User: I have a 76-residue minibinder and its target, a Nif11-like leader peptide family natural product from Methanomicrobia.

Target: MATKEELNRLVGKVLSDDAFRKEFIEDPVAAAKKEGIDLTPDQAEVLKSIDTASMSEVVEKVASKTCVARYGV

Starting binder: HEEEEEASEEDRELIREIKRVMLRIADKHGLPDEVKRRLREIAKNYRSPHVVFKRMLYIVLPNLLKLALERRAAKQ

The predicted pose of the binder on its target:
């Protein structure tokens, strides 16, 4: 079962890593496994039941906000 | 200073979007009103979209997992 600290690491990586974020949105179980996080079948079912379209829009906006550097240098 | 003004307004809008998404998930899965109350408090108490997202997710995910386990037990 994924621990609170493992979930925190997963969320942090989704927000900071564009390639990982895309993988996570497409297949969160596989992406978590690449990070060494073994989701139980129940955890996997919950993640798959989340409204992925609404979640991915929000995640991308949050990631853009926290990782955006000034572009006009 | 447009960048600071836009960031502040974007931050508020993004927090509202995060709240809306998390409340929709809570409603879809029938989470208790107490969970929804905590989500609304987080949206009011924190000014960083990053912090709001993480804190709300830490509430929503464990509650969804608890419900999934209860549903499997009832099915058996």

How does the binder sit?

Model: It uses its first and third helices. On the first, Leu14, Ile18, Val21 and Met22 lie along the target's helical stretch from Ser54 to Val62, flanked by salt bridges. On the third, Phe53 nestles among the target's Val11, Met55, Val58 and Val59, while Leu64, Leu65 and Leu69 follow the target from Ile50 to Asp42. All structures and effects here come from a prediction model, so real binding may differ.

User: What does Arg72Ser do, near the end of the binder's third helix?

Model: Predicted binding is about the same. Arg72 forms salt bridges with the target's Asp42 and Glu45, which a short, neutral serine cannot replace. The mutant's placement is uncertain, though, so this is weak evidence that the bridges are dispensable. The starting design remains the running best.

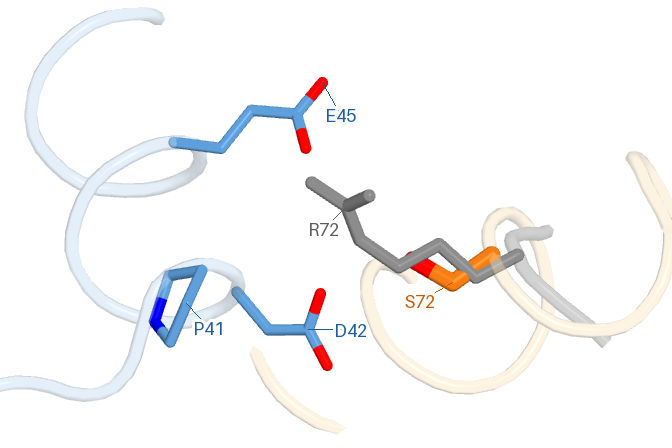
Arg72Ser overlaid on the earlier pose near the target's Pro41, Asp42 and Glu45, with the old side chain gray, the new one orange and target residues blue. Throughout, dashed lines are the polar contacts of just the one model drawn; the text follows the consensus of the predictions, so the two can differ.

User: And Glu3Gln, in the first helix?

Model: The mutation is predicted to be tolerated, with no gain, and is not kept. It removes a negative charge at a position where neither side chain makes lasting contact with the target.

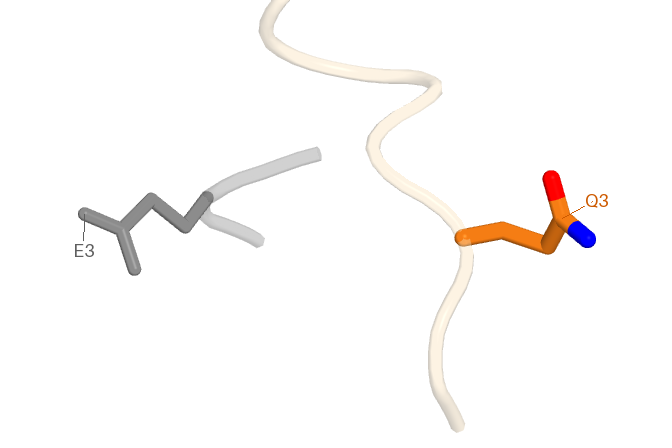
Glu3Gln, with the old binder overlaid on the new pose and no target residue near enough to draw.

User: What about Ile25Tyr, His29Ile and Pro49Tyr together?

Model: The predicted effect is negative, so they are dropped. The original residues only graze the target: Ile25 at its Ile50 and Met55, His29 at its Ser49, and Pro49 at its Val62. The tyrosines may be too bulky for these margins, but the mutant has no reliable pose and no single mutation can be blamed.

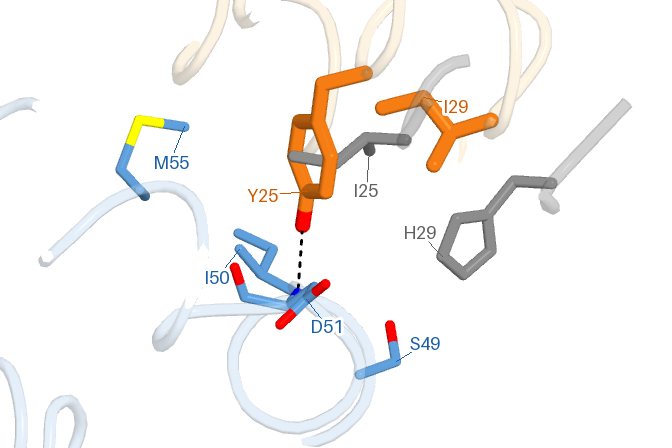
Ile25Tyr and His29Ile beside the target's Ser49, Ile50, Asp51 and Met55.

User: How does Lys54Glu fare, in the third helix?

Model: Predicted binding is essentially unchanged, and lysine stays. Lys54 brushes the target's Asn8, Val11 and Gly12, and glutamate just as lightly meets its Val11 and Leu15. These neighbors are uncharged, which may be why reversing the charge matters little. A new hydrogen bond from the binder's Tyr58 to the backbone of the target's Asn8 brings no net gain.

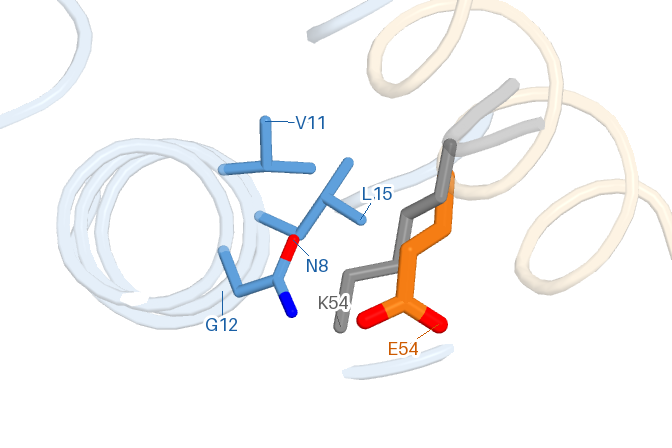
Lys54Glu with the target's Asn8, Val11, Gly12 and Leu15.

User: What happens with Val21Ala?

Model: It is predicted to leave binding much as it is, and is not adopted. Val21 rests on the target's Ser54 and Val58, whereas the smaller alanine only skims that Val58. The binder's Glu17 also ceases to sit near the target's like-charged Glu57, which might offset the lost packing.

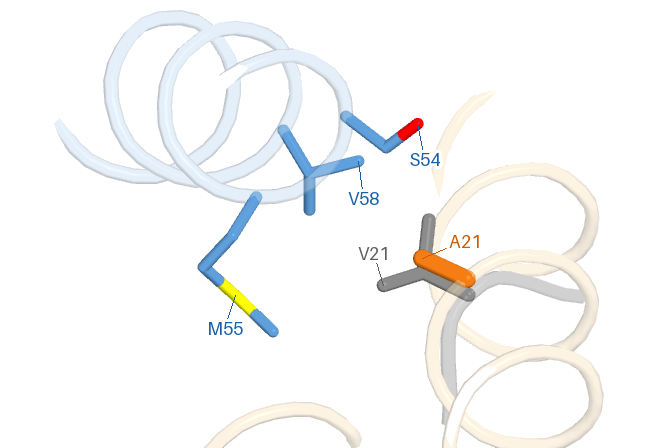
Val21Ala facing the target's Ser54, Met55 and Val58.

User: And Lys54Pro?

Model: This is predicted to be tolerated, without advantage. Proline's ring sits against the target's Val11 more closely than lysine does. Proline also lacks the backbone hydrogen that helices use for bonding, so a cost there could cancel the benefit. The running best is unchanged.

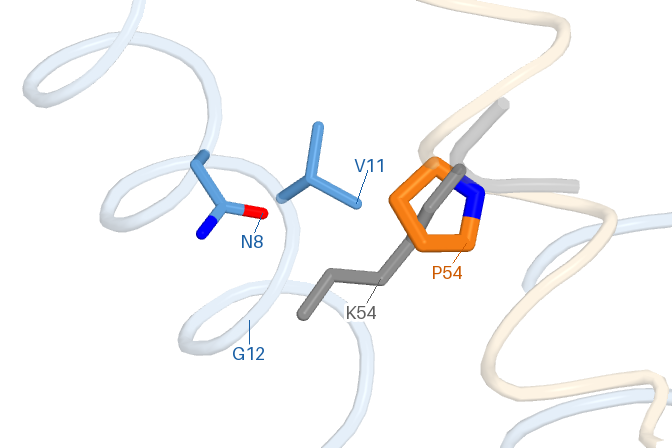
Lys54Pro near the target's Asn8, Val11 and Gly12.

User: What about Phe53Pro, next door?

Model: Predicted binding is weaker, and Phe53 stays. Its aromatic ring fills a hydrophobic patch formed by the target's Val11, Met55, Val58 and Val59. The mutant cannot be placed with confidence, but proline probably leaves that patch unfilled and may disturb the helix too.

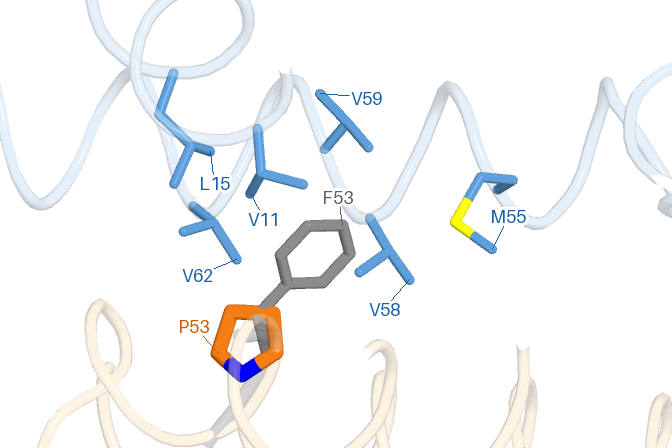
Phe53Pro overlaid on the earlier pose among the target's Val11, Leu15, Met55, Val58, Val59 and Val62.

User: What does Tyr58Leu do, further along that helix?

Model: It is predicted to boost binding, and this mutant becomes the running best. Tyrosine leans on the target's Lys4, while leucine settles against its Leu7 and Asn8. Elsewhere, the binder's Phe53 now reaches the target's Val62, Pro62 meets the target's Leu7, and Leu65 meets the target's Leu39. The compact, nonpolar side chain seems to let the whole helix seat more closely.

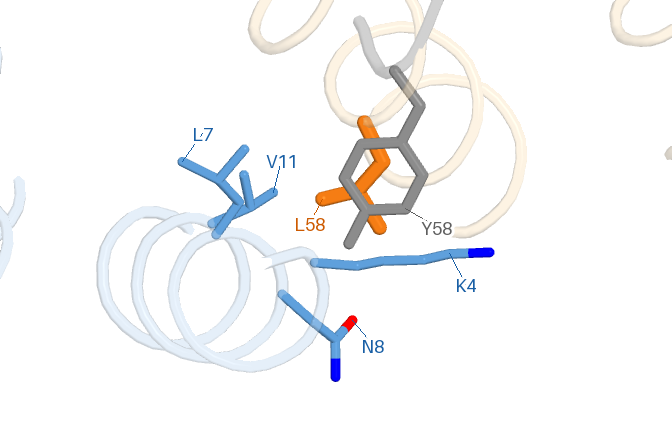
Tyr58Leu beside the target's Lys4, Leu7, Asn8 and Val11.

User: How about Val21Arg, Leu58Phe and Leu69His together?

Model: The combination is predicted to destabilize the complex and is discarded. Arg21 adds hydrogen bonds to the target's Ser54 and a salt bridge to its Glu57. Phe58 extends to the target's Val11, and His69 trades packing on the target's Gln43 for a hydrogen bond to its Asp42.

However, the binder's Phe53, Pro62 and Leu65 lose their respective contacts with the target's Val58, Leu7 and Leu39. That lost hydrophobic packing may outweigh the new bonds, though the mutations' effects cannot be separated.

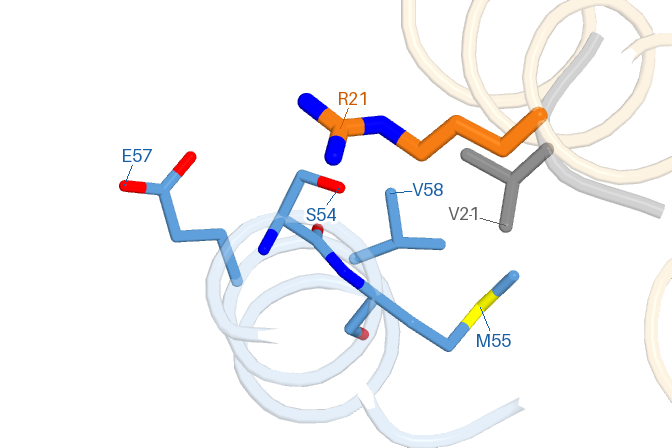
Val21Arg with the target's Ser54, Met55, Glu57 and Val58.

User: And Glu4Lys?

Model: The predicted effect is neutral, so it is not kept. Neither side chain engages the target steadily from this early part of the first helix. A backbone hydrogen bond between the binder's Leu65 and the target's Gln43 disappears, at no evident cost.

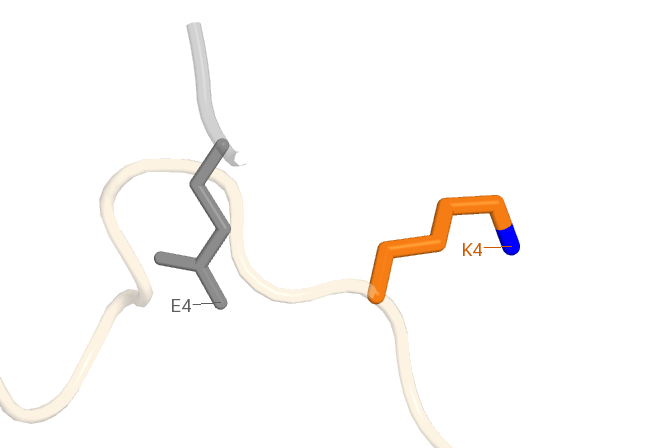
Glu4Lys, with the old binder overlaid on the new pose and no target residue within drawing range.

User: What comes of Leu69Glu?

Model: Predicted binding is stronger, and Glu69 joins Leu58 in the running best. Leu69, late in the third helix, lies against the target's Gln43. Glutamate keeps that contact and also rests on the target's Thr40, forming a hydrogen bond with it. This polar edge plausibly suits a side chain that can both pack and accept a hydrogen bond.

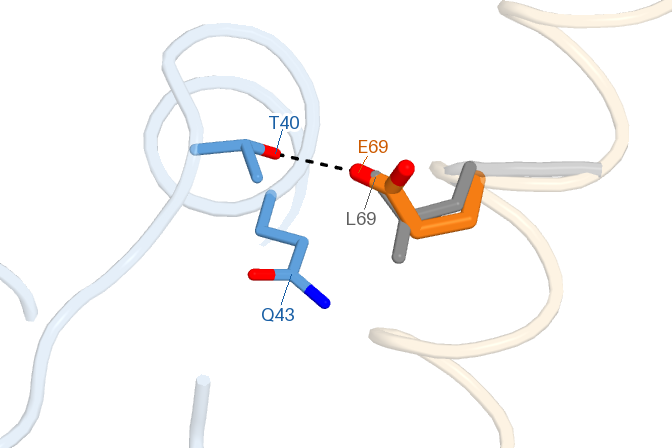
Leu69Glu next to the target's Thr40 and Gln43.

User: What about His50Tyr, Lys54Leu and Ala68His together?

Model: They are predicted to diminish binding sharply, and none is kept. In the running best, His50 contacts the target's Leu15, Val62 and Thr66, Lys54 contacts its Val11, and Ala68 tucks against its Asp42, Gln43 and Val46. Larger rings at binder positions 50 or 68 could crowd the interface, but with no dependable pose the cause remains open.

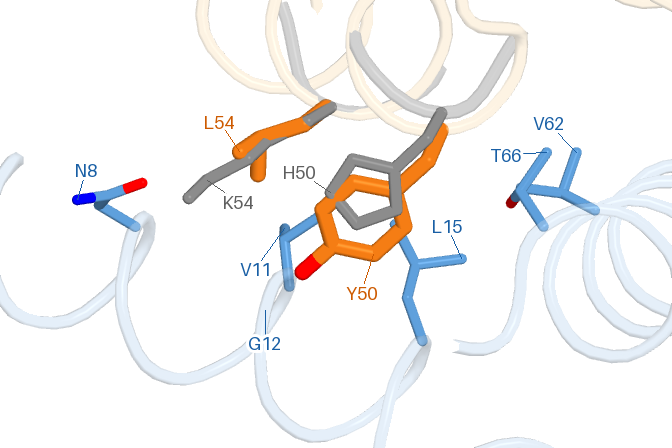
His50Tyr and Lys54Leu with the target's Asn8, Val11, Gly12, Leu15, Val62 and Thr66.

User: How does Val21Asn fare?

Model: It is predicted to be damaging, so valine stays. Val21 here covers the target's Ser54, Met55 and Val58, while asparagine holds only that Ser54. New packing by the binder's Glu17 and Met22 does not make up for it. Since alanine is tolerated in the starting design, the trouble may lie more in placing a polar amide by hydrophobic residues than in losing contact.

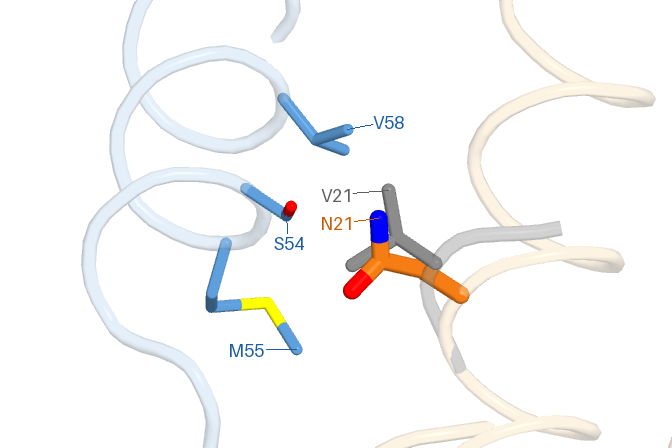
Val21Asn against the target's Ser54, Met55 and Val58.

User: And Glu5Leu, Asp11Glu and Pro62Glu together?

Model: The predicted effect is positive, and all three enter the running best. Binder position 5 has no steady partner before or after. Glu11 gives up Asp11's salt bridge to the target's Lys65, and Glu62 only brushes the target's Lys4 and Leu7, where proline rests on that Leu7. The binder's Leu65 gains contact with the same Leu7, while its Lys28 and Leu58 lose some contact.

These changes do not explain the gain well. Removing a proline may relax the third helix, but no mutant isolates that.

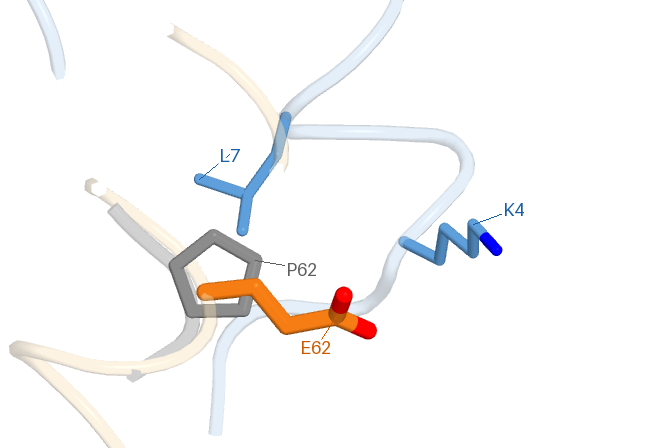
Pro62Glu near the target's Lys4 and Leu7.

User: What do Leu14Met, Leu61Trp and Leu64Val do as a set?

Model: Predicted binding is much weaker, and the set is dropped. Met14 keeps leucine's contacts with the target's Lys61, Val62 and Lys65. Leu61 only grazes the target, whereas Trp61 presses on its Val11, Phe24 and Leu47. The shorter Val64 keeps the target's Val46 but loses its Ile50.

The binder's Leu65 also loses its packing on the target's Leu39 and its backbone hydrogen bond to the target's Gln43. Tryptophan may wedge the helix out of place, though the other mutations could contribute.

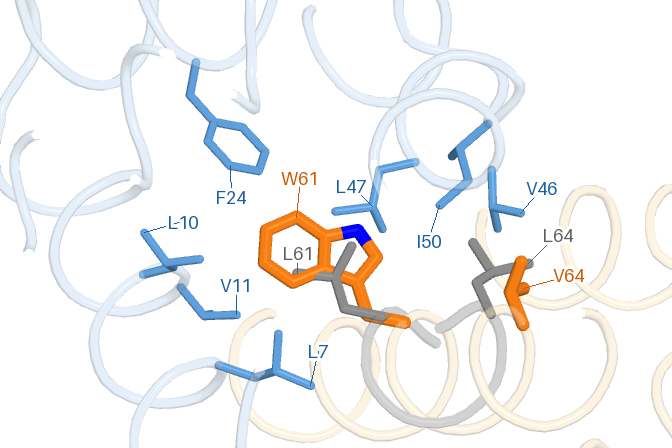
Leu61Trp and Leu64Val among the target's Leu7, Leu10, Val11, Phe24, Val46, Leu47 and Ile50.

User: What about His50Arg?

Model: Predicted binding holds level, and histidine stays. Both side chains lie against the target's Leu15 and Thr66. Arginine's long stem can apparently stand in for the ring, while its charge finds no partner.

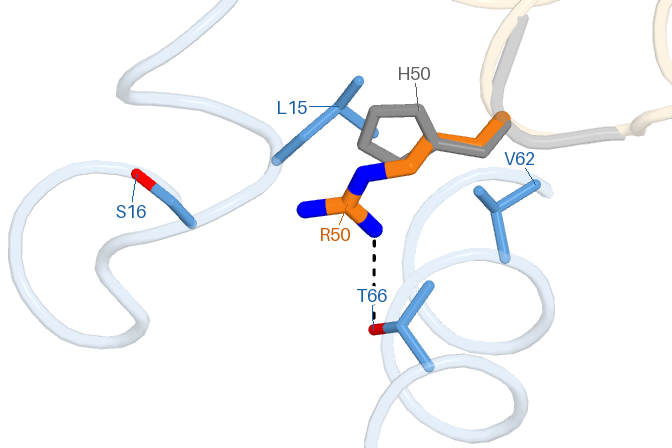
His50Arg with the target's Leu15, Ser16, Val62 and Thr66.

User: And Lys54His?

Model: This is predicted to stabilize the complex, and it is carried into the running best. Lysine by now rests on the target's Val11 and Leu15. Histidine keeps both and adds a hydrogen bond to the target's Asn8. Its ring seems to suit this mixed surface by packing and bonding at once, which neither glutamate nor proline does in the earlier mutants.

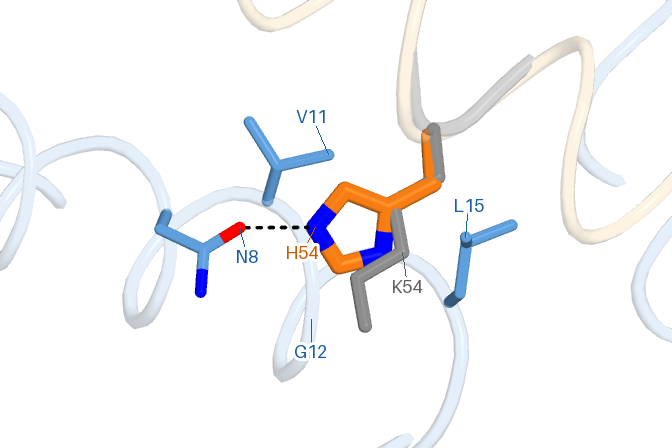
Lys54His beside the target's Asn8, Val11, Gly12 and Leu15.

User: What does His50Arg do with His54 in place?

Model: It is again predicted to be tolerated without benefit, and is not kept. This time arginine leaves histidine's partners, the target's Leu15 and Thr66, for the target's Val62. The position appears to allow more than one way of packing.

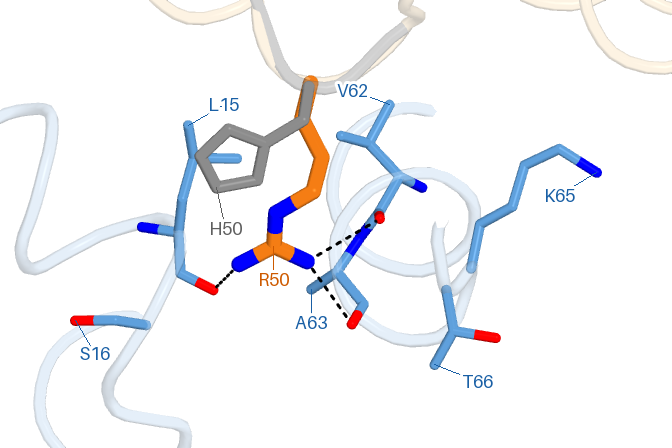
His50Arg near the target's Leu15, Ser16, Val62, Ala63, Lys65 and Thr66.

User: How about Leu64Ile?

Model: There is no appreciable change in predicted binding, so leucine stays. Isoleucine is equally large and nonpolar, and it covers the same Val46 and Ile50 on the target. The binder's His29 gains contact with that Ile50, while its Ala68 loses contact with the target's Asp42.

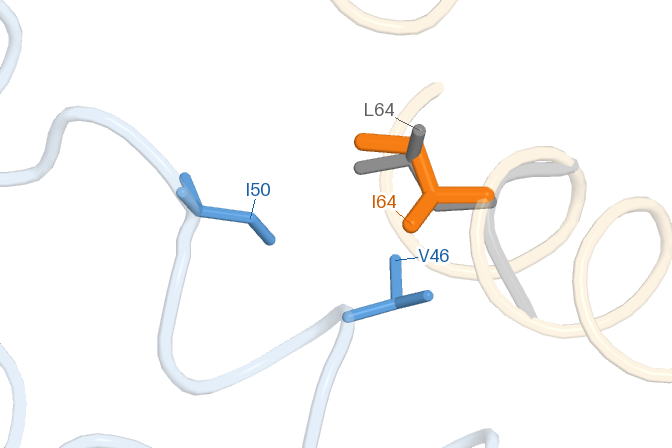
Leu64Ile against the target's Val46 and Ile50.

User: Which design is best overall?

Model: It is the one carrying Glu5Leu, Asp11Glu, Lys54His, Tyr58Leu, Pro62Glu and Leu69Glu. Its predicted binding is far stronger than the starting design's, and its interface is modelled with confidence.

Its sequence is: HEEELEASEEERELIREIKRVMLRIADKHGLPDEVKRRLREIAKNYRSPHVVFHRMLLIVLENLLKLAEERRAAKQ

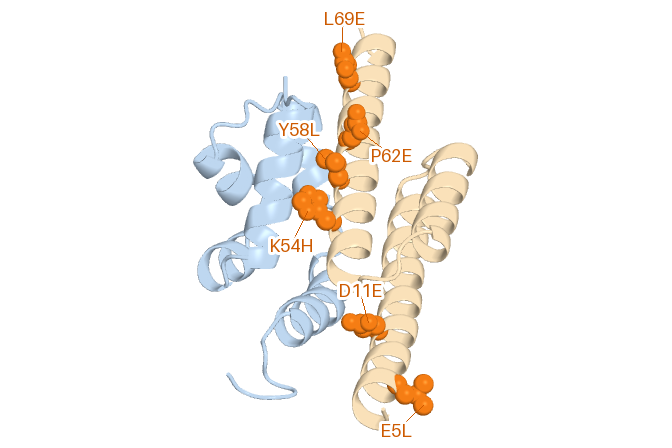
The whole final complex, with the target pale blue, the binder pale orange and side chains that differ from the start as orange spheres.

User: So what does this target want from a binder?

Model: The predictions favor a closely seated hydrophobic core. The binder's Phe53 supplies a large aromatic ring to the target's Leu15, Met55, Val58, Val59 and Val62, with Leu57 beside it on the target's Val11 and Met55. Binder position 58 does better with leucine than tyrosine against the target's Leu7 and Asn8. Leucine or isoleucine at 64, with Leu65 and the small Ala68, covers the target's stretch from Leu39 to Ile50. On the first helix, Leu14 and Ile18 lie over the target's Val58 and Val62, and position 21 suits a small nonpolar residue.

Around that core, the predictions favor side chains that combine packing with polar character: histidine at binder position 54, bonded to the target's Asn8, and glutamate at 69. The latter's hydrogen bond looks less secure, since in the final complex it rests on the target's Met1 instead. The binder's Glu10 and Glu17 pair with the target's Lys65 and Lys61, while charge changes at binder positions 3, 4 and 50 make little predicted difference.

The predictions argue against proline at binder position 53 and asparagine at 21. Less certainly, because the evidence comes from combined mutations, they discourage bulky rings at 25, 49, 61 and 68, and polar bonds gained at the expense of hydrophobic packing.